The target is a bacterial glyoxalase superfamily protein.

Target sequence: MTKSLPAIPILRSFDEDRTRAFYQGFLDFTVDWEHRFSPDAPLYMQISLGETKLHISEHHGDGVPGSAIFVPIVGLRAYHARITAKNYPNMRPGIVDTPWNTWLMQVTDPSGNKLNFNEYKDA

Starting binder sequence: SEAMLKLNEKHLREALAAIIPAWFRHNPSAPDADYERFRRKLADAETLEDLRALYREFDAYVNQ

Structure prediction before any mutation:
């Protein structure tokens, strides 16, 4: 019997410091592990926010920026308030009402990856 | 790296499951048999000590 597990998107990164500041400093992701094959090799790391896991890769050929990932979330207003209170430079995402009965907060990371945080209103 | 050896069993297993395929994906001249060997060893690893031994073998392989 085949059983799939939750997918882990691989997101391309072009700037490690800005990526860490964005995910760890602004969005409150934690770094689960990180790896380089040699001191000068590209970074590859896993980050998480609750049950959401992402891979961040500096490797050529991993991921294509401009794509979006859908991130279901509970407590979006509290999360939005928490990250907004940090006064992160040039990052003031709003919450919008969608035609699909969700609250949406969209952010774009420093490398052009989009995260669509959605909370279902009737959940 | 030494940071990898400090990971708990869950994170080290996750990391190995990711970085082994990533290496071979980015190094297509490496023999398929070597990839399958590392995959089987990861599948067979039962303890943190097994995973650490596997990481050391993989790290040595990558850095020849």
């Amino acid at each position: 019997m085949t059983k799939s597990l939750p997918a882990i998107p691989i997101l391309r990164s072009f700037d490690e410091d800005r990526t860490r500041a964005f995910y760890q400093g602004f969005l409150d992701f934690t770094v689960d592990w990180e790896h380089r094959f040699s001191p000068d090799a590209p970074l590859y790391m896993q980050i998480s926010l609750g049950e959401t896991k992402l891979h961040i890769s500096e490797h050529h050929g991993d991921g294509v920026p401009g794509s979006a990932i859908f991130v279901p979330i509970v407590g979006l207003r509290a999360y939005h308030a928490r990250i907004t209170a940090k006064n992160y430079p040039n990052m003031r995402p709003g919450i919008v009402d969608t035609p699909w009965n969700t609250w949406l907060m969209q952010v774009t990371d420093p490398s052009g990856n989009k995260l669509n945080f959605n909370e279902y209103k009737d959940a | 790296s030494e940071a990898m050896l400090k990971l708990n069993e869950k994170h080290l297993r996750e990391a190995l499951a990711a970085i082994i395929p990533a290496w071979f994906r980015h190094n297509p001249s490496a023999p398929d048999a070597d990839y399958e060997r590392f995959r089987r060893k990861l599948a067979d690893a039962e303890t943190l000590e097994d995973l650490r031994a596997l990481y050391r073998e993989f790290d040595a392989y990558v850095n020849q």

All structures and effects described here are computational predictions, judged at the binding interface rather than measured.

## Trial 1: L7E and I19Y

Q: What do L7E and I19Y do to the binder's predicted binding?

A: They impair it severely. In the starting design, the parent sequence for now, loop residue L7 rests against target W33, and I19 in helix 2 against target H35 and F37. The variant has no reliable bound structure. Charge or extra bulk may disrupt these aromatic contacts, but either substitution could be responsible. Both are dropped.

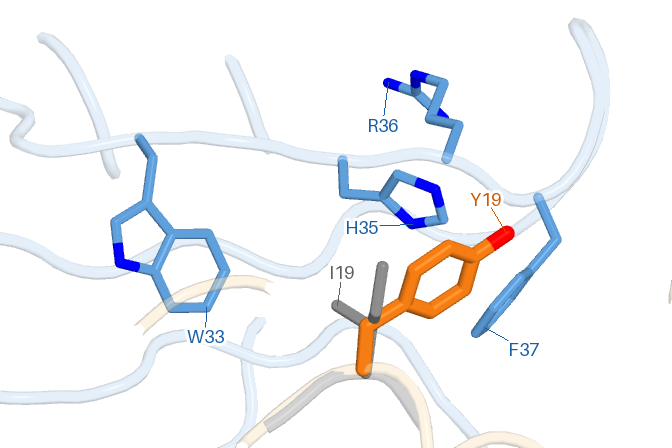
I19Y, overlaid on the parent sequence's pose near target W33, H35, R36 and F37, with the old side chain gray, the new one orange and target residues blue. Dashes in these pictures mark polar contacts in a single prediction; a bond that most other predictions lack is treated as absent in the text.

## Trial 2: N27D

Q: Should the N27D variant be considered a downgrade from the parent sequence?

A: Yes, a predicted downgrade. Binder N27 sits in a loop without lasting target contact, yet with aspartate there the binder cannot be placed confidently. The contacts do not explain this, and N27 stays.

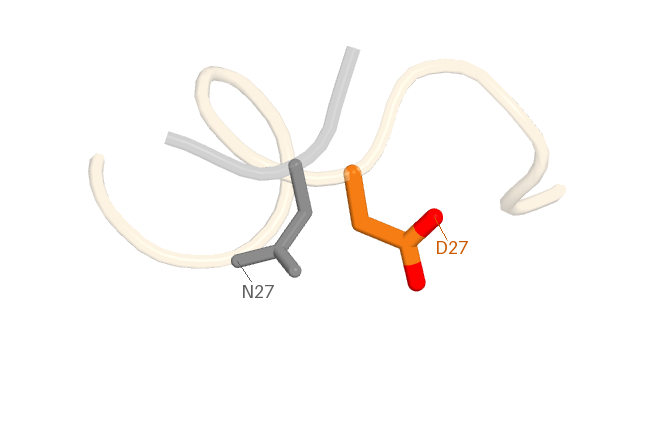
N27D, with no target residue near enough to draw.

## Trial 3: E14R

Q: If I introduce E14R, what happens to binding?

A: Predicted binding decreases sharply. Although near the like-charged target D32, binder E14 in helix 2 forms a salt bridge with target K53, hydrogen-bonds to Q46 and lies against W33. Arginine leaves the binding mode uncertain, probably because a positive side chain cannot replace glutamate as the partner of K53. E14 is retained.

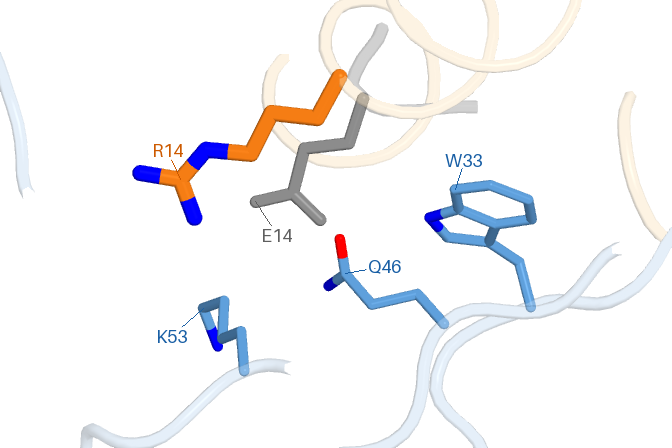
E14R beside target W33, Q46 and K53.

## Trial 4: Y55N and F58E

Q: Suppose Y55N and F58E were introduced. What would happen to binding?

A: It would be expected to weaken greatly. In the binder's helix 4, Y55 grazes target H35 and F58 packs against target F37. With both rings replaced by polar groups, no dependable complex emerges. Lost hydrophobic packing, at the interface or within the binder, is a plausible cause. Neither substitution is kept.

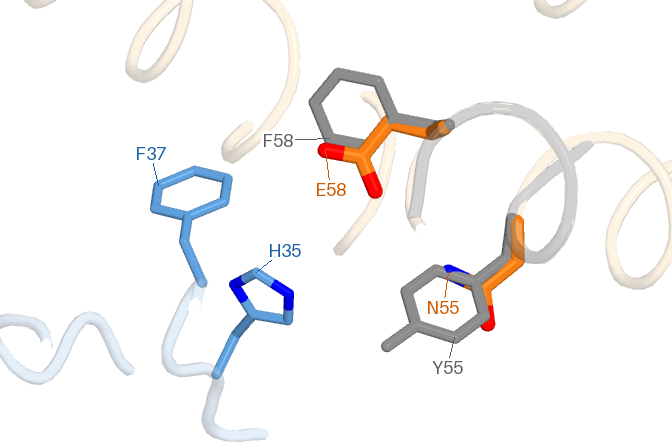
Y55N and F58E, overlaid on the parent sequence's pose near target H35 and F37.

## Trial 5: A22L and A60E

Q: Do A22L and A60E reduce the binder's affinity for the target?

A: No, they raise the predicted affinity substantially. Binder A22 in helix 2 has no consistent target contact, whereas leucine reaches target F37, Y44 and H59. Binder position 60 in helix 4 makes no regular contact before or after. Leucine filling a space among aromatic rings is the likelier explanation, though neither substitution is tested alone. Both enter the parent sequence.

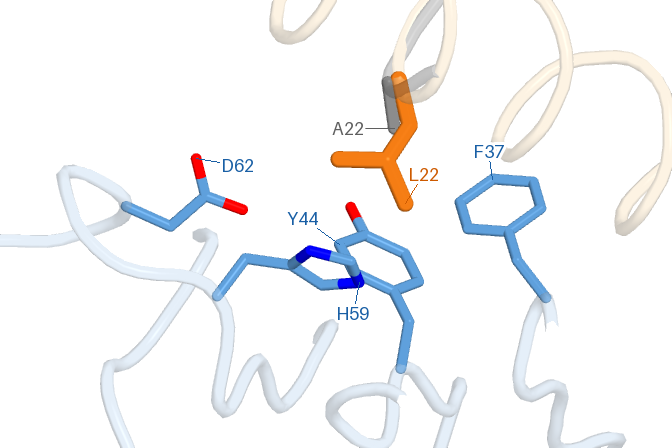
A22L among target F37, Y44, H59 and D62.

## Trial 6: A15F

Q: May I ask whether A15F is bad news for binding?

A: Yes, the prediction is bad news. Binder A15 in helix 2 sits against target W33. Phenylalanine also reaches target H35, and binder I19 gains target W33 and Y44. However, binder M4 leaves target H35, E14 leaves target W33, and H11 loses its hydrogen bond to the backbone of target D32. The larger side chain seems to dislodge its neighbors, so alanine stays.

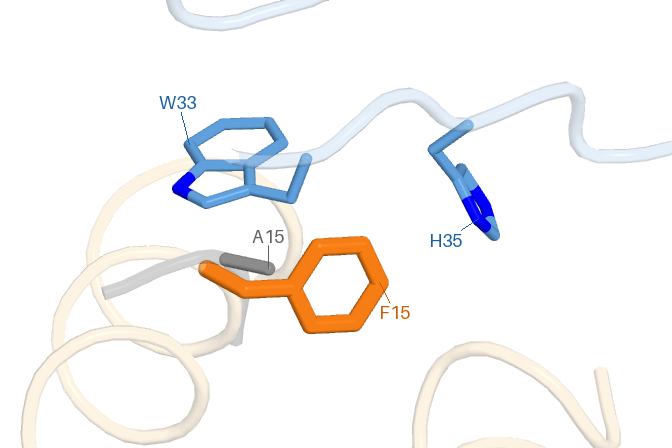
A15F beside target W33 and H35.

## Trial 7: N63V

Q: What does N63V do to binding?

A: It leaves predicted binding about the same. Binder N63, in helix 4, only brushes target F37, and valine makes no persistent contact. So faint a touch apparently contributes little. The parent sequence keeps N63.

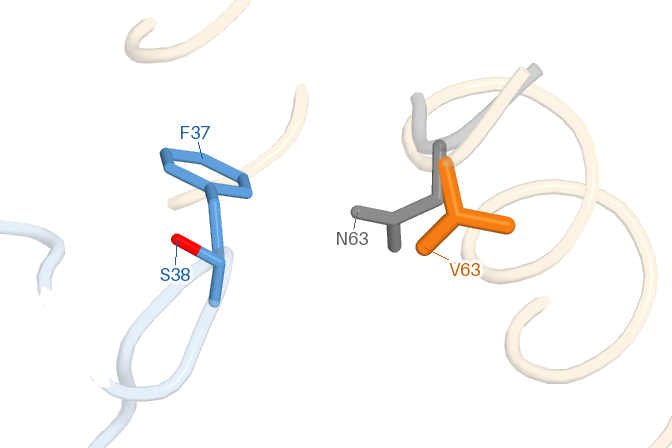
N63V near target F37 and S38.

## Trial 8: M4Q and E14L

Q: Is the variant with M4Q and E14L a downgrade from the parent sequence?

A: Yes, a large predicted downgrade. In helix 1, binder position 4 trades packing on target H35 for a hydrogen bond to the backbone of target E34. Binder L14 touches target I8 but gives up the glutamate's links to K53, Q46 and W33. Binder H11 loses its hydrogen bond, and A18 switches from target W33 to Y44. Together with E14R, this suggests the glutamate matters, although M4Q may share the blame. Both are discarded.

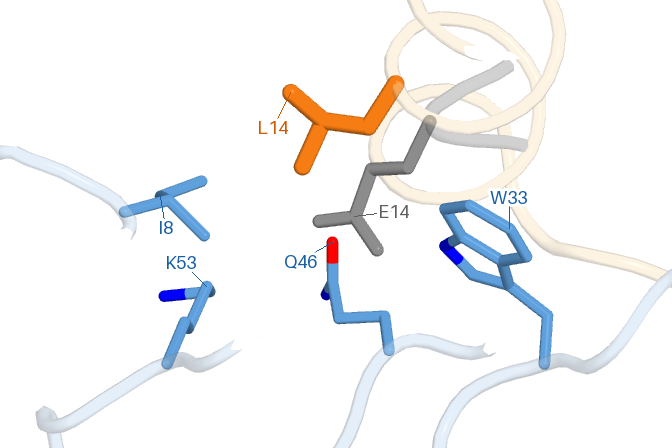
E14L with target I8, W33, Q46 and K53.

## Trial 9: H11W and A15Y

Q: Say I introduce H11W and A15Y. What happens to binding?

A: Computed binding decreases. At binder position 11 in helix 2, tryptophan still packs against target D32 and W33 but lacks the histidine's backbone hydrogen bond. Binder Y15 keeps target W33 and adds packing and a hydrogen bond with H35. Binder H26 gains target H59 and D62, while M4 and L7 lose their contacts. Crowding around target W33 may outweigh the gains, and the pair is set aside.

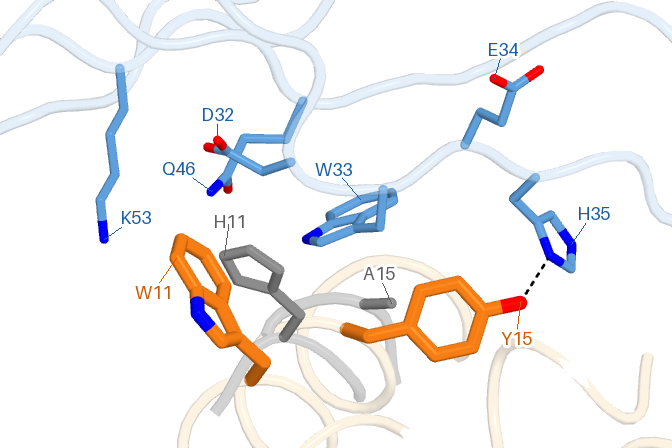
H11W and A15Y with target D32, W33, E34, H35, Q46 and K53.

## Trial 10: N63S

Q: Suppose the binder carried N63S. What would happen to its binding?

A: Little change is predicted. Like valine, serine gives up binder N63's glancing contact with target F37, suggesting that polarity matters little here. The substitution is not adopted.

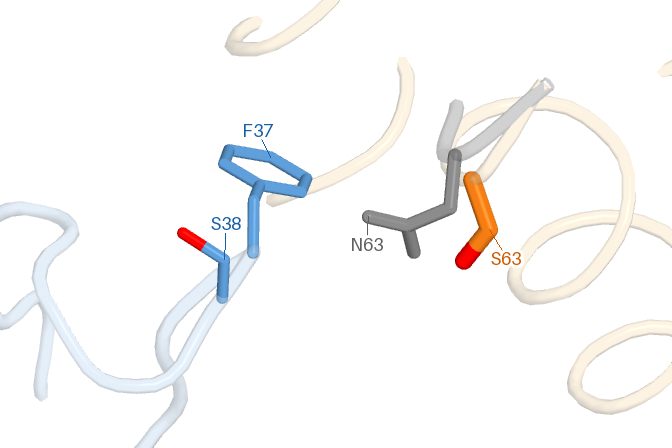
N63S near target F37 and S38.

## Trial 11: L7V and A15N

Q: Do L7V and A15N reduce affinity for the target?

A: Yes, they reduce the modelled affinity. The shorter valine at binder position 7 no longer reaches target W33, while binder N15 still touches it. Binder M4 moves from target H35 to W33, and Y55 settles against target H35. Lost leucine packing, or a larger, polar group against the tryptophan ring, could explain the decline. Neither substitution is carried forward.

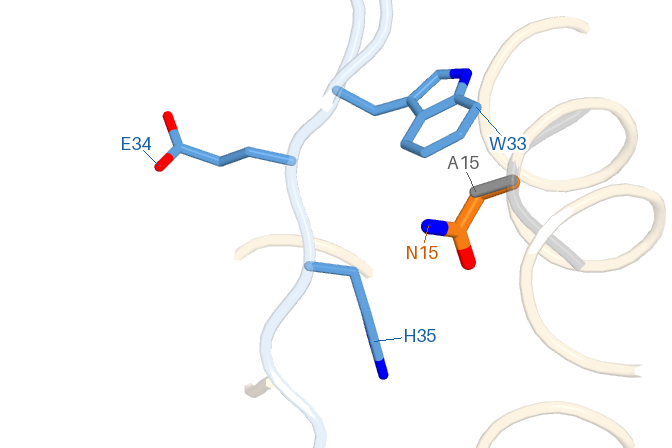
A15N beside target W33, E34 and H35.

## Trial 12: A18V and I19W

Q: Could you tell me whether A18V and I19W are bad news for binding?

A: Yes, very bad news in the prediction. Both helix 2 positions keep their partners and add to them: binder V18 touches target Y44 as well as W33, and binder W19 touches target W33 as well as H35 and F37. The contacts alone do not explain the drop, but the extra bulk may keep the helix from seating well. The parent sequence is unchanged.

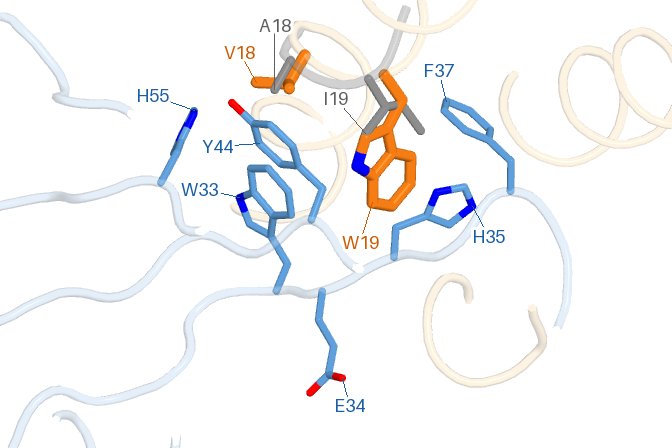
A18V and I19W with target W33, E34, H35, F37, Y44 and H55.

## Trial 13: P21E

Q: What effect does P21E have on binding?

A: It enhances predicted binding. Neither side chain at binder position 21 holds a contact with the target, but binder H26 gains a hydrogen bond to target D62. Proline lacks a backbone amide hydrogen and tends to bend helices, so replacing it may help helix 2 present its far end to the target. P21E joins the parent sequence.

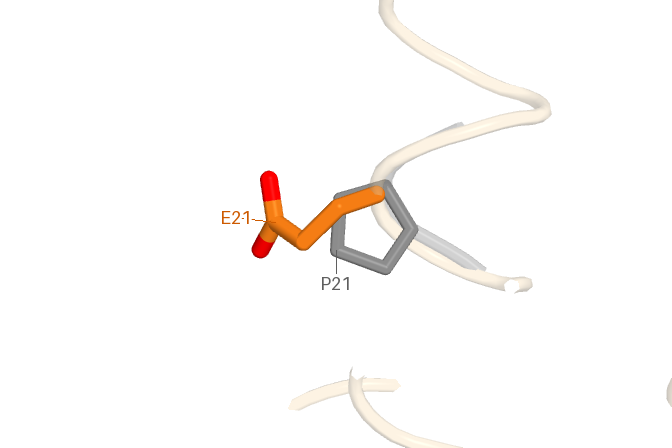
P21E, with no target residue within drawing range.

## Trial 14: N63H

Q: Should we regard N63H as a downgrade from the parent sequence?

A: No, it is predicted to be essentially a lateral move. Histidine turns binder N63's light touch on target F37 into a hydrogen bond with that residue's backbone. A bond at the interface's edge may be worth little more than the bonds to water it replaces. N63 remains.

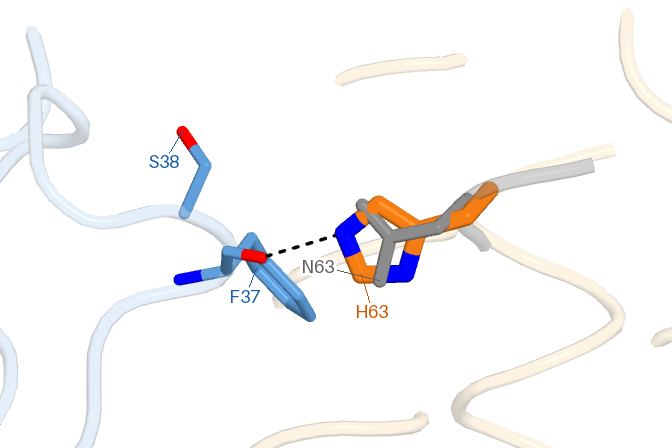
N63H near target F37 and S38.

## Trial 15: K6G

Q: If I make K6G, what happens to binding?

A: Predicted binding stays put. Binder position 6, in helix 1, does not engage the target as lysine or glycine, which probably explains the indifference. The parent sequence keeps its lysine.

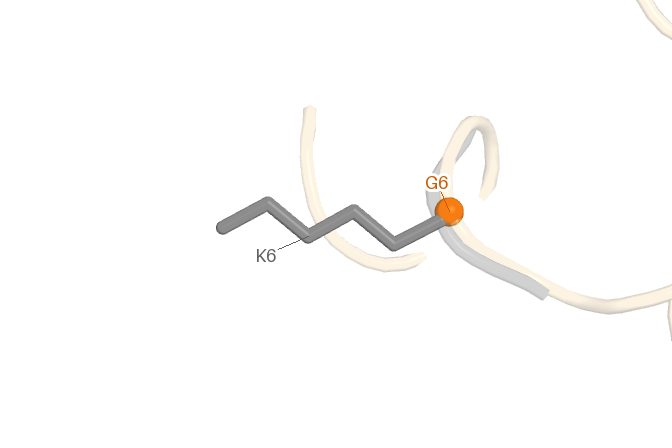
K6G, with no target residue close enough to show.

## Trial 16: A15L and A18L

Q: Suppose A15L and A18L were introduced. How would binding respond?

A: It would be expected to weaken markedly. Both leucines retain the alanines' contact with target W33, with binder L15 adding target H35 and L18 adding target Y44. Binder M4 gains target W33 and E34, and E14 hydrogen-bonds to target W33. Farther along, binder H26 loses target D62 and F58 loses target F37. Bulk over W33 may tilt the binder away from these distant partners. Both alanines stay.

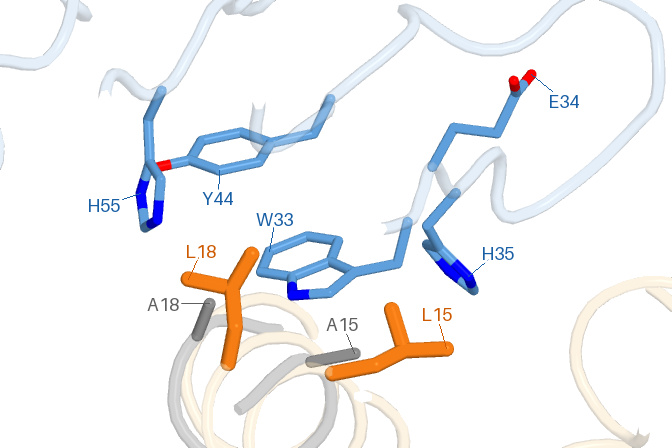
A15L and A18L with target W33, E34, H35, Y44 and H55.

## Trial 17: R52K

Q: Does R52K reduce the binder's affinity for the target?

A: No, it leaves predicted affinity much as it is. The substitution preserves a positive charge in the binder's helix 4, where neither side chain has a stable target contact. It is not taken up.

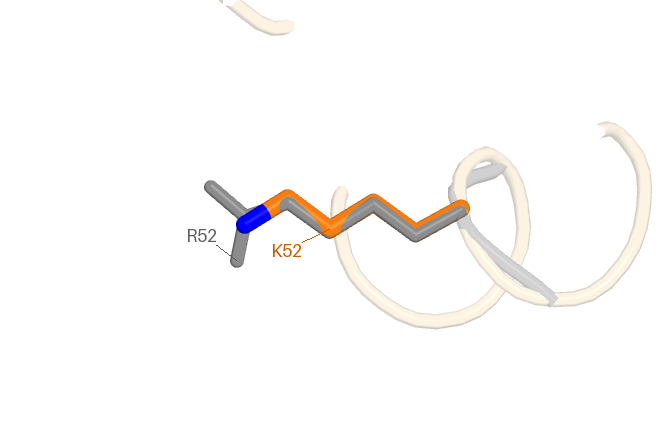
R52K, with no target residue near enough to appear.

## What this target wants from a binder

The best design is the one from trial 13, carrying P21E, A22L and A60E. It is predicted to bind far better than the starting design, with a confidently modelled interface.

Final binder sequence: SEAMLKLNEKHLREALAAIIELWFRHNPSAPDADYERFRRKLADAETLEDLRALYREFDEYVNQ

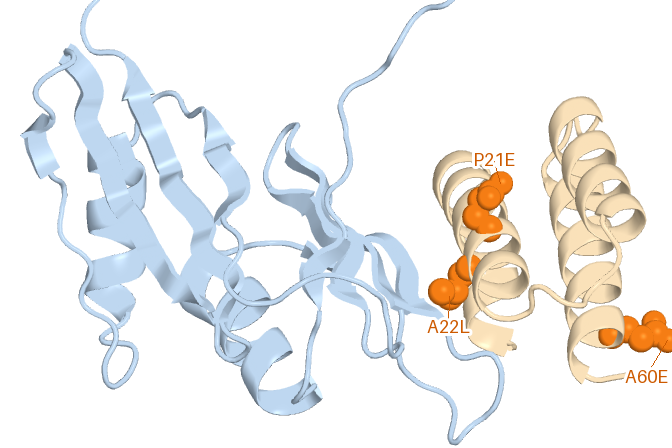
The whole final complex, with the target pale blue, the binder pale orange and side chains that differ from the start as orange spheres.

The predictions favor a helix lying close against the target's aromatic W33, H35 and F37. Over target W33, they favor small side chains at binder positions 15 and 18, accompanied by L7 and H11, which also hydrogen-bonds to the backbone of target D32. Binder position 14 appears to need an acidic side chain to pair with target K53 and Q46.

Hydrophobic binder residues cover the neighboring rings: M4 and I19 meet target H35, while I19, L22, W23, F58 and V62 surround target F37. Position 22 seems to have room for leucine, which also reaches target Y44 and H59. Beyond it, binder R25 forms a salt bridge and H26 a hydrogen bond with target D62, and glutamate is favored over proline at binder position 21.

The predictions argue against enlarging binder positions 15, 18 or 19, removing the charge at 14, or putting polar groups in place of L7 or F58, though much of this evidence comes from paired substitutions. N27D is also disfavored, while positions 6, 52 and 63 tolerate the substitutions tried. Extra contacts appear to help only when the existing fit survives.